Designing a helical minibinder against a DUF7674 protein

An arginine projects from a helix of the DUF7674 domain-containing protein of Xanthocytophaga, offering a binder both a positive charge and a long side chain to lie against. Nearby are a lysine and a patch of aromatic and aliphatic residues. Here an 80-residue minibinder is edited against this site, each round starting from the best design so far, called the parent sequence. All structures and effects below come from a structural model and, though plausible, are untested by experiment.

The target, which may be one domain of the full protein, has the sequence: MKSIIPLLALWQSVPSQSEKKKEIISQSDRENIYTLIQELADQTKVFALSYHFKDVRRCFMVAEDLLQHSDIQIRSAVSNVYLYSLSTLLDENNSLSSVLRSLLLPQLRKEYYRQLQASLP

The starting binder is: SLSPEEKARRAELLRVFIAVQNRKQDRLADLFEQLHAAEKAGASSSKISSLRSQIASIQRKLAKMDAGNPYKQGLEILAQ

Backbone model:
């Protein structure tokens, strides 16, 4: 596994609750990766529900970079934790979900719709 | 197999495409925030319609960019 330091640097560019950030930064293993990705998803949802769409975009940019990471576990965490967690907002049929889907960056969008197709009966 | 000159040309076309894409994505997020703020403040129907029109225009351009070849589009952008 590659160092978590580049992930932490990307994560630090995203506005978040300082207490949770400090706790996550103190750990450095695969479980920390899933925890960090879940926290990114949670923060994205907070910004989305408060209509801070420029901050949503910053979160999406972090997730987009991580989805293209060389480490399969990081890519898997974005796909299976980040997008799965956000599906509760993305899957809706309202103006907020429409905005959020419009803001998905290319690789994130491709993966979201791949998962949506795979989950259909 | 690609020469250094061909690699440099492809990199330049990609940089041009990504720069345009990033600017549109930044503008889109900003326009969505402006639309929400305008609706919350009870702005005129003219203001709301203008914001929605600008959003729709950018969404169409981004959808086209997402569907196409980035190197070809980079070349088209440079031609403008």
């Amino acid at each position: 596994m590659k160092s978590i330091i580049p992930l932490l640097a990307l994560w630090q560019s995203v506005p978040s609750q300082s207490e949770k950030k400090k706790e996550i930064i103190s750990q450095s293993d695969r479980e920390n990766i899933y925890t960090l990705i879940q926290e990114l998803a949670d923060q994205t949802k907070v910004f989305a529900l408060s209509y801070h769409f420029k901050d949503v975009r910053r979160c999406f940019m972090v997730a987009e970079d991580l989805l293209q990471h060389s480490d399969i576990q990081i890519r898997s965490a974005v796909s299976n934790v980040y997008l799965y967690s956000l599906s509760t907002l993305l899957d809706e049929n309202n103006s907020l979900s429409s905005v959020l889907r419009s803001l998905l960056l290319p690789q994130l969008r491709k993966e979201y719709y791949r998962q949506l197709q795979a989950s259909l009966p | 197999s690609l020469s250094p000159e061909e690699k440099a040309r492809r990199a330049e076309l990609l940089r041009v495409f990504i720069a345009v894409q990033n600017r549109k994505q930044d503008r889109l997020a900003d326009l969505f925030e402006q639309l929400h703020a305008a609706e919350k403040a009870g702005a005129s129907s003219s203001k709301i319609s203008s914001l929605r029109s600008q959003i729709a225009s950018i969404q169409r351009k981004l959808a086209k960019m997402d569907a196409g070849n980035p190197y070809k589009q980079g070349l088209e952008i440079l031609a403008q």

At the outset, the binder's first helix supplies most of the interface. Its D26 and D30 form salt bridges with target R57 and K54, respectively, while A29 rests against both and Q25 hydrogen bonds to the arginine. Binder E33 lies along target H52, F53 and K54, hydrogen bonding to the backbone of the latter two. Binder L28 and F32 cover a patch formed by target F53, V99, S102 and L103, and H36 meets target Y51. From the second helix, Q59 hydrogen bonds to target S102 and D66 pairs with target R109.

The first round makes the binder edits H36F/D66I, and the predicted effect is negative. The phenylalanine keeps contact with target Y51 and extends to F53 and V99, but the isoleucine gives up the salt bridge to target R109, and binder F32 leaves target S102 and L103. The added packing apparently does not repay these losses.

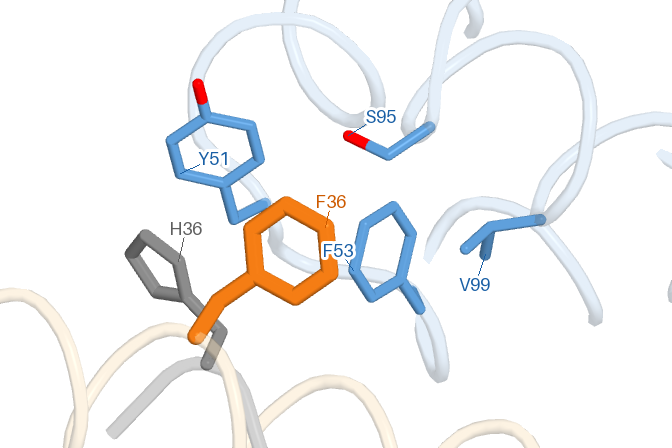
H36F is shown with the old side chain in gray, the new one in orange, and target Y51, F53, S95 and V99 in blue. Dashes in these pictures mark polar contacts in a single prediction; the discussion ignores those that don't recur across predictions.

With A29I/F32I/E33D, the modelled interaction gets much weaker. No reliable binding pose emerges, so any explanation rests on the old contacts. A branched isoleucine may crowd the space that A29 occupies against target K54 and R57, and the shorter aspartate may not reach the target backbone.

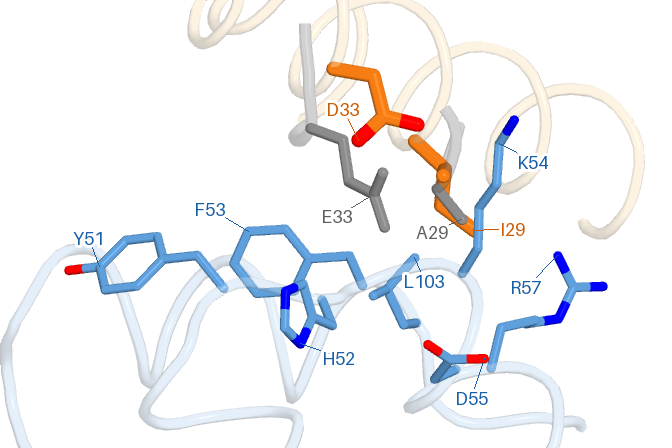
E33D and A29I are shown near target H52, F53, K54 and R57.

Round three, D26S/E33Y/D66W, has a strongly negative predicted effect and leaves the binder's placement uncertain. It removes the acids that engage target R57, R109 and the F53–K54 backbone, and their separate costs cannot be distinguished.

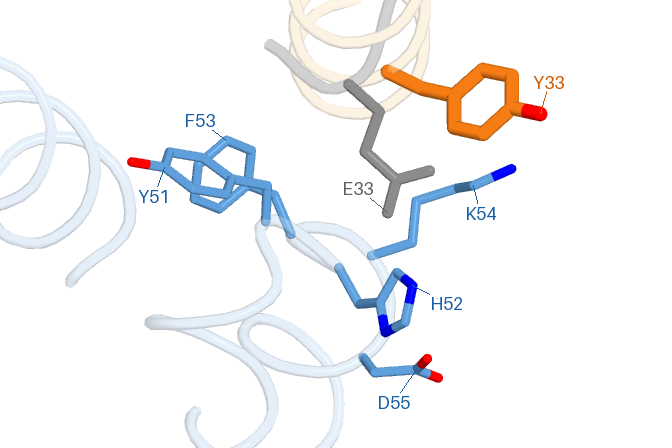
E33Y is overlaid on the parent pose beside target H52, F53 and K54.

For D26E/L75M, the predicted effect is positive, and both edits enter the parent sequence. The longer glutamate lies against target R57, where the aspartate formed a salt bridge, while position 75 in the third helix has no stable target contact before or after. These contacts do not explain the gain.

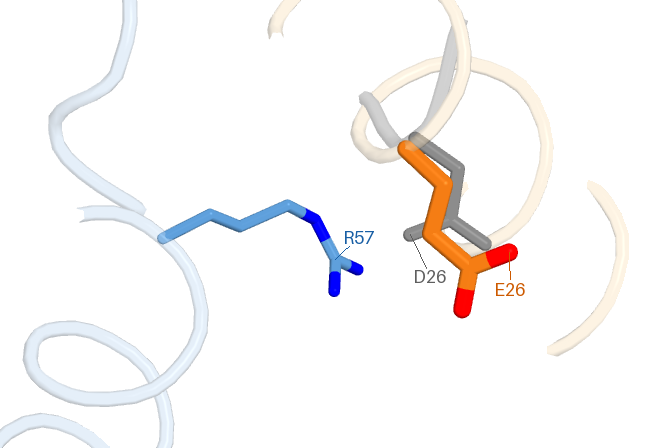
D26E is shown with target R57.

A11L/Q25L makes the modelled interaction weaker. Position 11 stays out of contact, and leucine at 25 touches target L105, as the glutamine now does in the parent sequence. Binder A29 gains contact with target L103, but N22 loses a backbone hydrogen bond to target R57, so a small shift of the helix may be responsible.

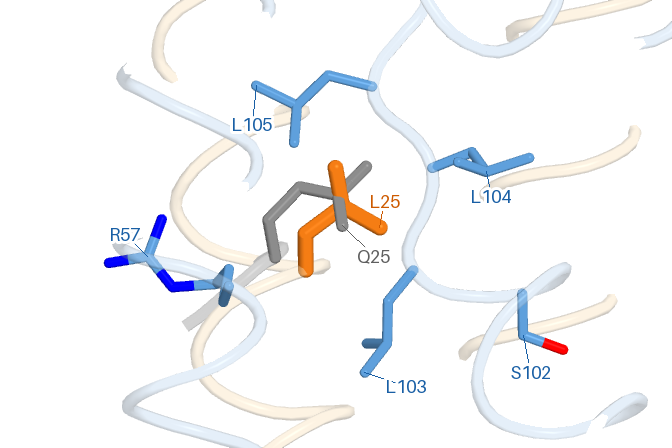
Q25L is shown among target R57, S102, L103, L104 and L105.

In round six, Q25N/E33S, the predicted effect is strongly negative, and the binder cannot be placed with confidence. Both side chains remain polar but become shorter, which may withdraw them from target L105 and the H52–K54 segment.

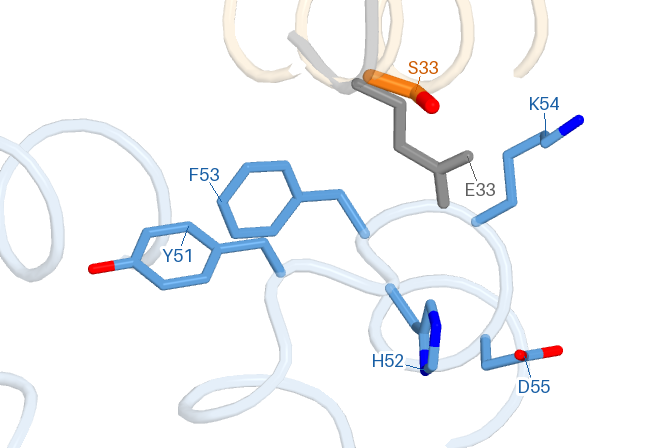
E33S is laid onto the parent pose near target H52, F53 and K54.

Under N22F/E26W, the modelled interaction becomes far weaker, with no dependable pose. Both original residues contact target R57. Aromatic rings can stack on arginine, but this pair may be too bulky here, and the tryptophan also removes a complementary charge.

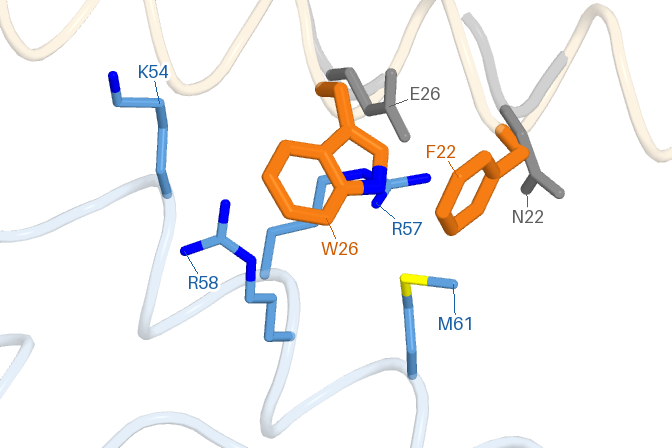
E26W and N22F are overlaid on the parent pose with target K54, R57, R58 and M61.

Q21A/E26D/E33M has a large negative predicted effect, and the docking is again unresolved. The edits trim a side chain that grazes target P106, restore the shorter acid at 26, and replace E33, which in this parent sequence also forms a salt bridge with target K54. Methionine has similar reach but cannot reproduce those polar contacts.

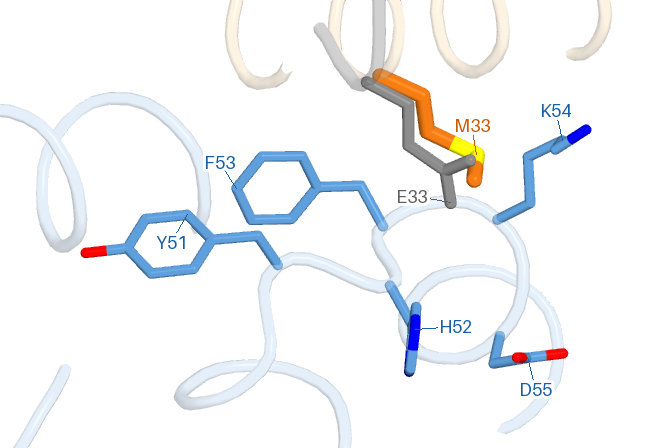
E33M is placed on the parent pose beside target H52, F53 and K54.

Round nine introduces H36Y/Q59L, and the modelled interaction gets much weaker. The tyrosine touches target F53 as well as Y51, but the leucine loses the hydrogen bond to target S102. As in the first round, binder F32 leaves target S102 and L103, hinting that a larger ring at 36 shifts the neighbouring packing. New contacts, including binder P70 against target R101, do not compensate.

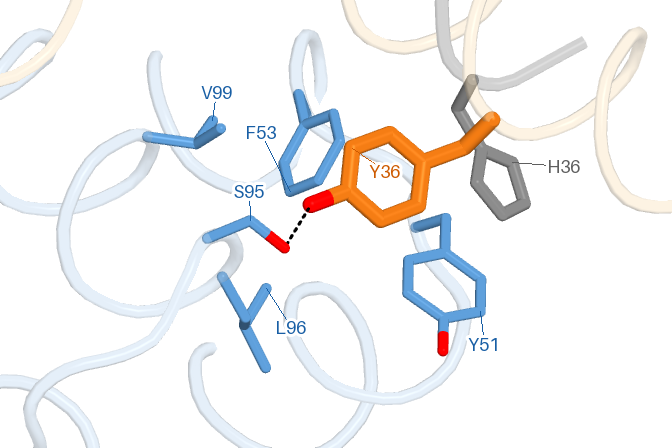
H36Y is shown with target Y51, F53, S95, L96 and V99.

The predicted effect of E33L/Q59Y is strongly negative, and no credible pose remains. Hydrogen bonding groups change on two binder helices at once, which plausibly disturbs the links to both the target's F53–K54 backbone and its S102.

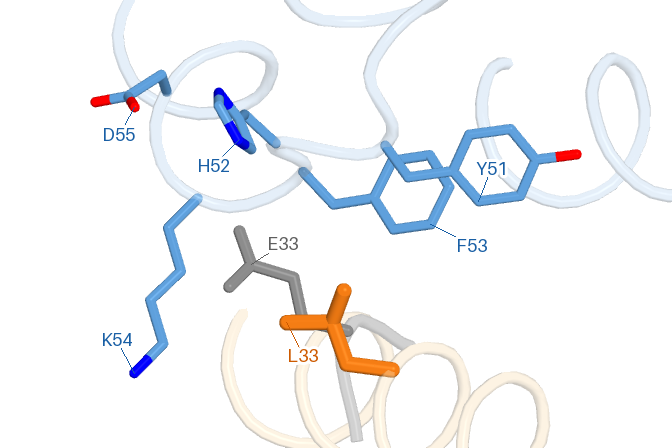
E33L is shown beside target H52, F53 and K54.

With L28Y/A29S/D66T, the modelled interaction is far weaker and its geometry uncertain. In the parent sequence, L28 sits on target L103, A29 nestles against target F53, K54 and R57, and D66 only brushes target P106. Introducing hydroxyl groups at the two packed positions may be costly, since a buried hydroxyl needs a partner.

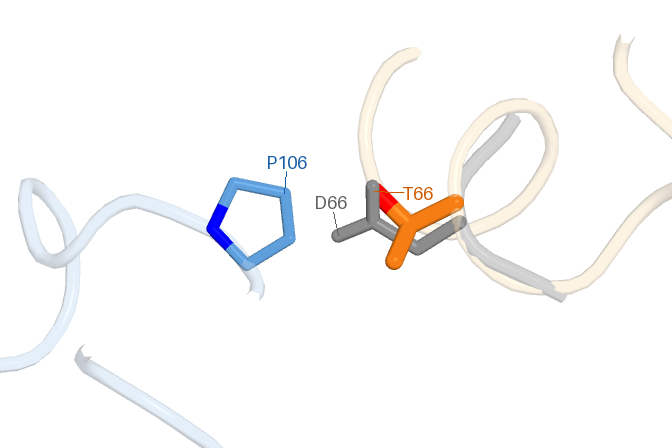
D66T is overlaid on the parent pose near target P106.

Round twelve, E26Q/A29V/E33V, gives a large negative predicted effect without a trustworthy pose. It removes acids facing target R57 and K54 and, like round two, puts a branched side chain at 29, where room may be limited.

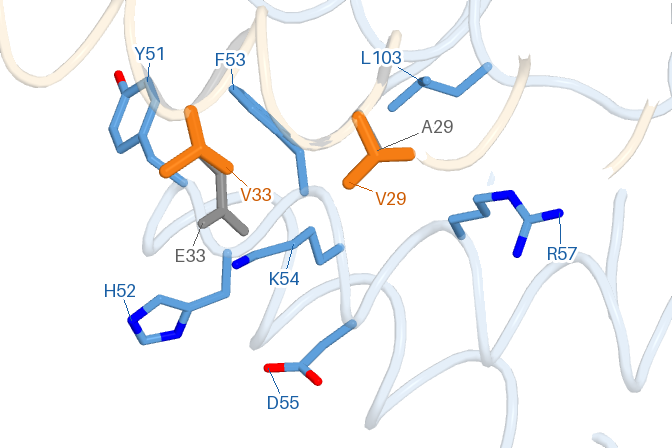
E33V and A29V are laid onto the parent pose with target F53, K54, R57 and L103.

After N22T/E33R, the modelled interaction is much weaker, and the binder's position is undetermined. Arginine at 33 would bring a positive charge beside target K54, making repulsion a likely contributor, although the threonine could also disturb the backbone hydrogen bond to target R57.

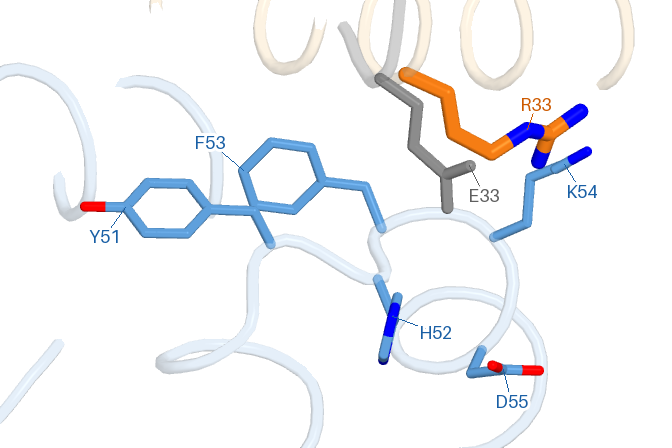
E33R is superimposed on the parent pose near target H52, F53, K54 and D55.

For D30I/E33A, the predicted effect is negative. The binder adopts a different pose, in which neither new residue holds a contact with the target. Both former acids pair with target K54, suggesting that together they help set the binder's orientation.

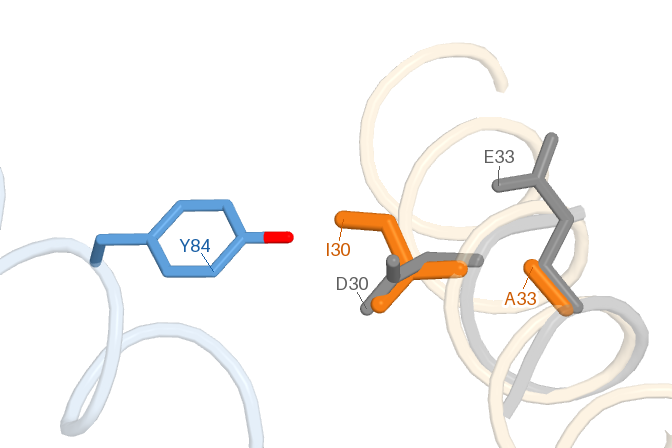
E33A and D30I are shown with target Y84, the old binder laid onto the new pose.

Round fifteen makes Q21Y/N22H/F32A, and the modelled interaction gets stronger. The tyrosine settles against target P106, which the glutamine only grazed, a familiar pairing of aromatic and proline rings. The histidine meets target L105, and the alanine retains target F53 and V99 while releasing S102 and L103. Binder Q25 now hydrogen bonds to the backbone of those released residues, perhaps because less bulk at 32 lets the helix reseat. No single edit can be credited, and all three are carried forward.

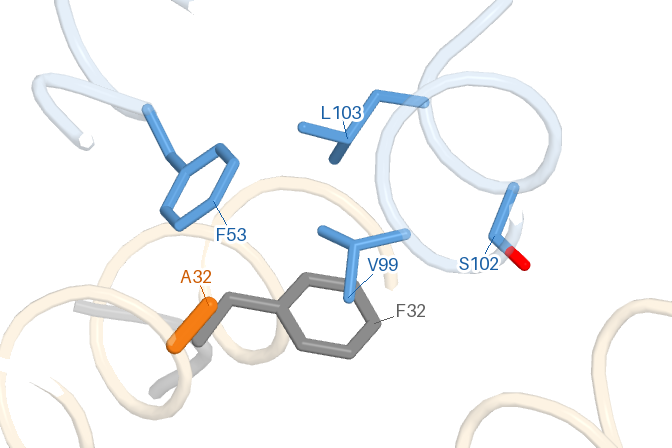
F32A is shown with target F53, V99, S102 and L103.

E33Y/L62I leaves the modelled interaction essentially unchanged, and the parent sequence is retained. The tyrosine only skims target Y51, H52 and F53, and the isoleucine lightly touches target S102 and R109. The hydrogen bonds from position 33 disappear, as does the salt bridge from D30 to target K54. A new hydrogen bond from binder Y21 to target R109 and packing of L28 on target V99 may offset this. E33 is therefore replaceable in at least this setting.

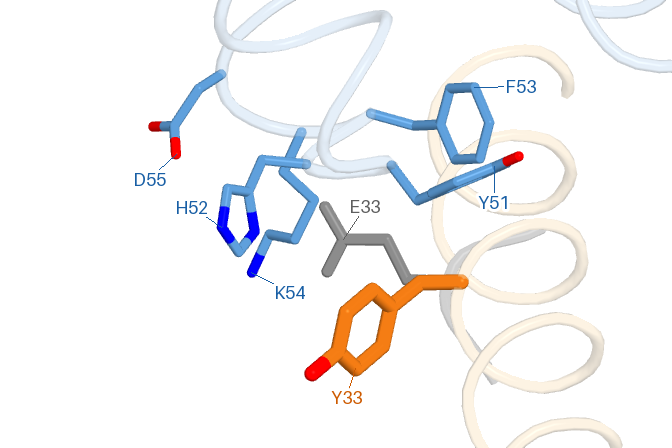
E33Y is shown beside target Y51, H52, F53 and K54.

Q25M/Q59L has a negative predicted effect. Methionine preserves packing against target L103 but loses the glutamine's hydrogen bonds to the backbone of target S102, L103 and L104. Leucine likewise forfeits those to target S98 and S102, and binder E26 loses the salt bridge it has by now formed with target R57. This stretch of the target seems to prefer amides, which both donate and accept hydrogen bonds.

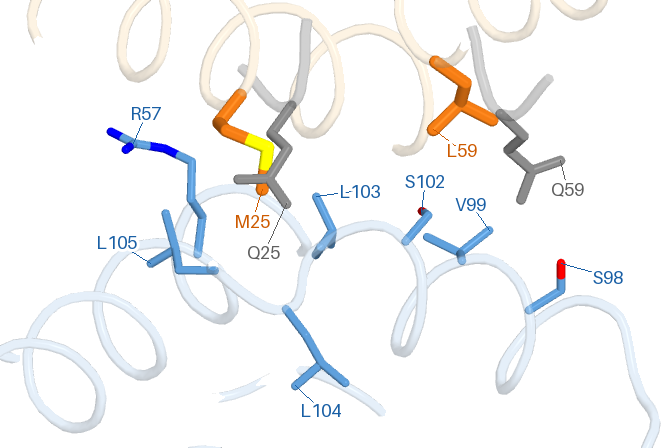
Q25M and Q59L are shown with target R57, S98, S102, L103 and L104.

With L14F/I18M, the modelled interaction grows stronger, and the pair joins the parent sequence. The flexible methionine reaches target P106, whereas the isoleucine had no lasting target contact, and binder H22 exchanges packing on target L105 for a hydrogen bond to R57. Position 14 stays off the interface, so the methionine is the more obvious explanation, although it is not tested alone.

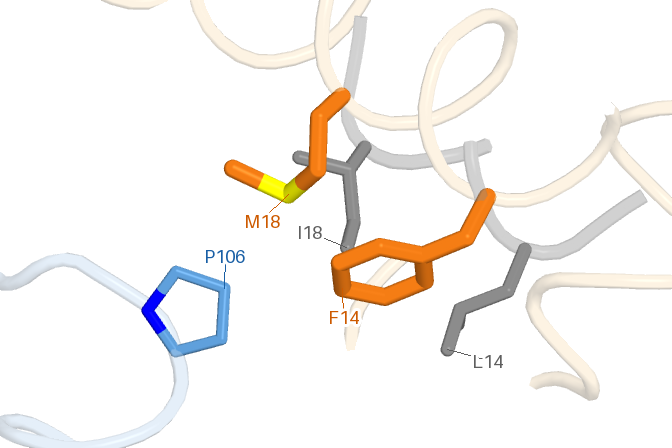
I18M and L14F are shown with target P106.

In round nineteen, M18N/H22Q/H36L, the predicted effect is strongly negative. The asparagine scarcely reaches target P106, and binder Y21 also comes away from it. Position 22 now engages target R57 through a backbone hydrogen bond, and leucine at 36 still meets target Y51, while binder A32 loses target V99. Uncovering the proline probably accounts for part of the decline.

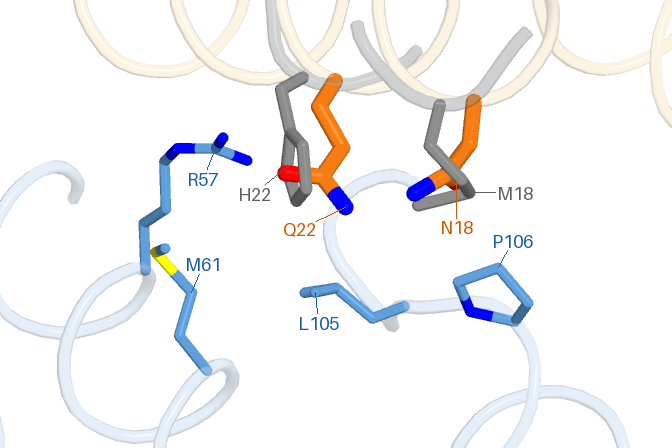
H22Q and M18N are shown with target R57, M61, L105 and P106.

The best design is thus the product of round eighteen, carrying L14F/I18M/Q21Y/N22H/D26E/F32A/L75M. Its modelled interaction is much stronger than that of the starting binder, and its interface is predicted with confidence.

Its sequence is: SLSPEEKARRAELFRVFMAVYHRKQERLADLAEQLHAAEKAGASSSKISSLRSQIASIQRKLAKMDAGNPYKQGMEILAQ

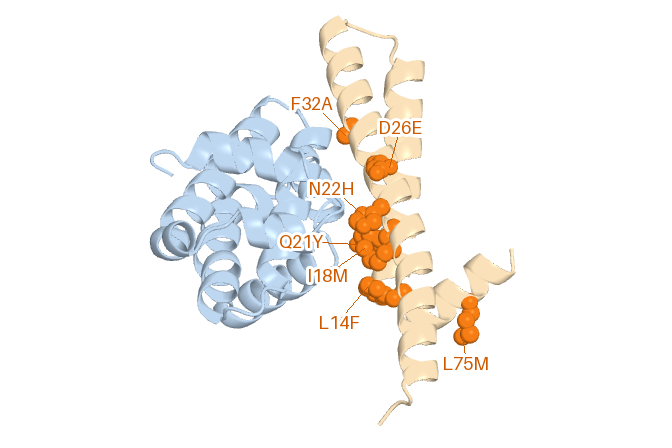
The whole final complex shows the target in pale blue and the binder in pale orange, with side chains that differ from the start as orange spheres.

Against this target, the predictions favor acids opposite the basic residues: binder E26 at target R57, supported by H22, then D30 at target K54 and D66 at target R109. They favor glutamines at binder positions 25 and 59, the first bonding to the target's S102–L104 backbone and the second to its S98 and S102. Glutamate is the safest choice at 33, where it engages the target's F53–K54 backbone, although tyrosine is tolerated in one combination. For packing, the preferred design places M18 and Y21 over target P106, L28 on target L103, small alanines at 29 and 32 against target F53, and H36 beside target Y51.

The changes to avoid, on these predictions, are nonpolar replacements for the two glutamines, removal of several acids together, a positive charge facing target K54, branched residues at binder position 29, paired aromatics at 22 and 26, and a short polar residue at 18. Because every round combines edits, each of these preferences is an inference from groups of changes.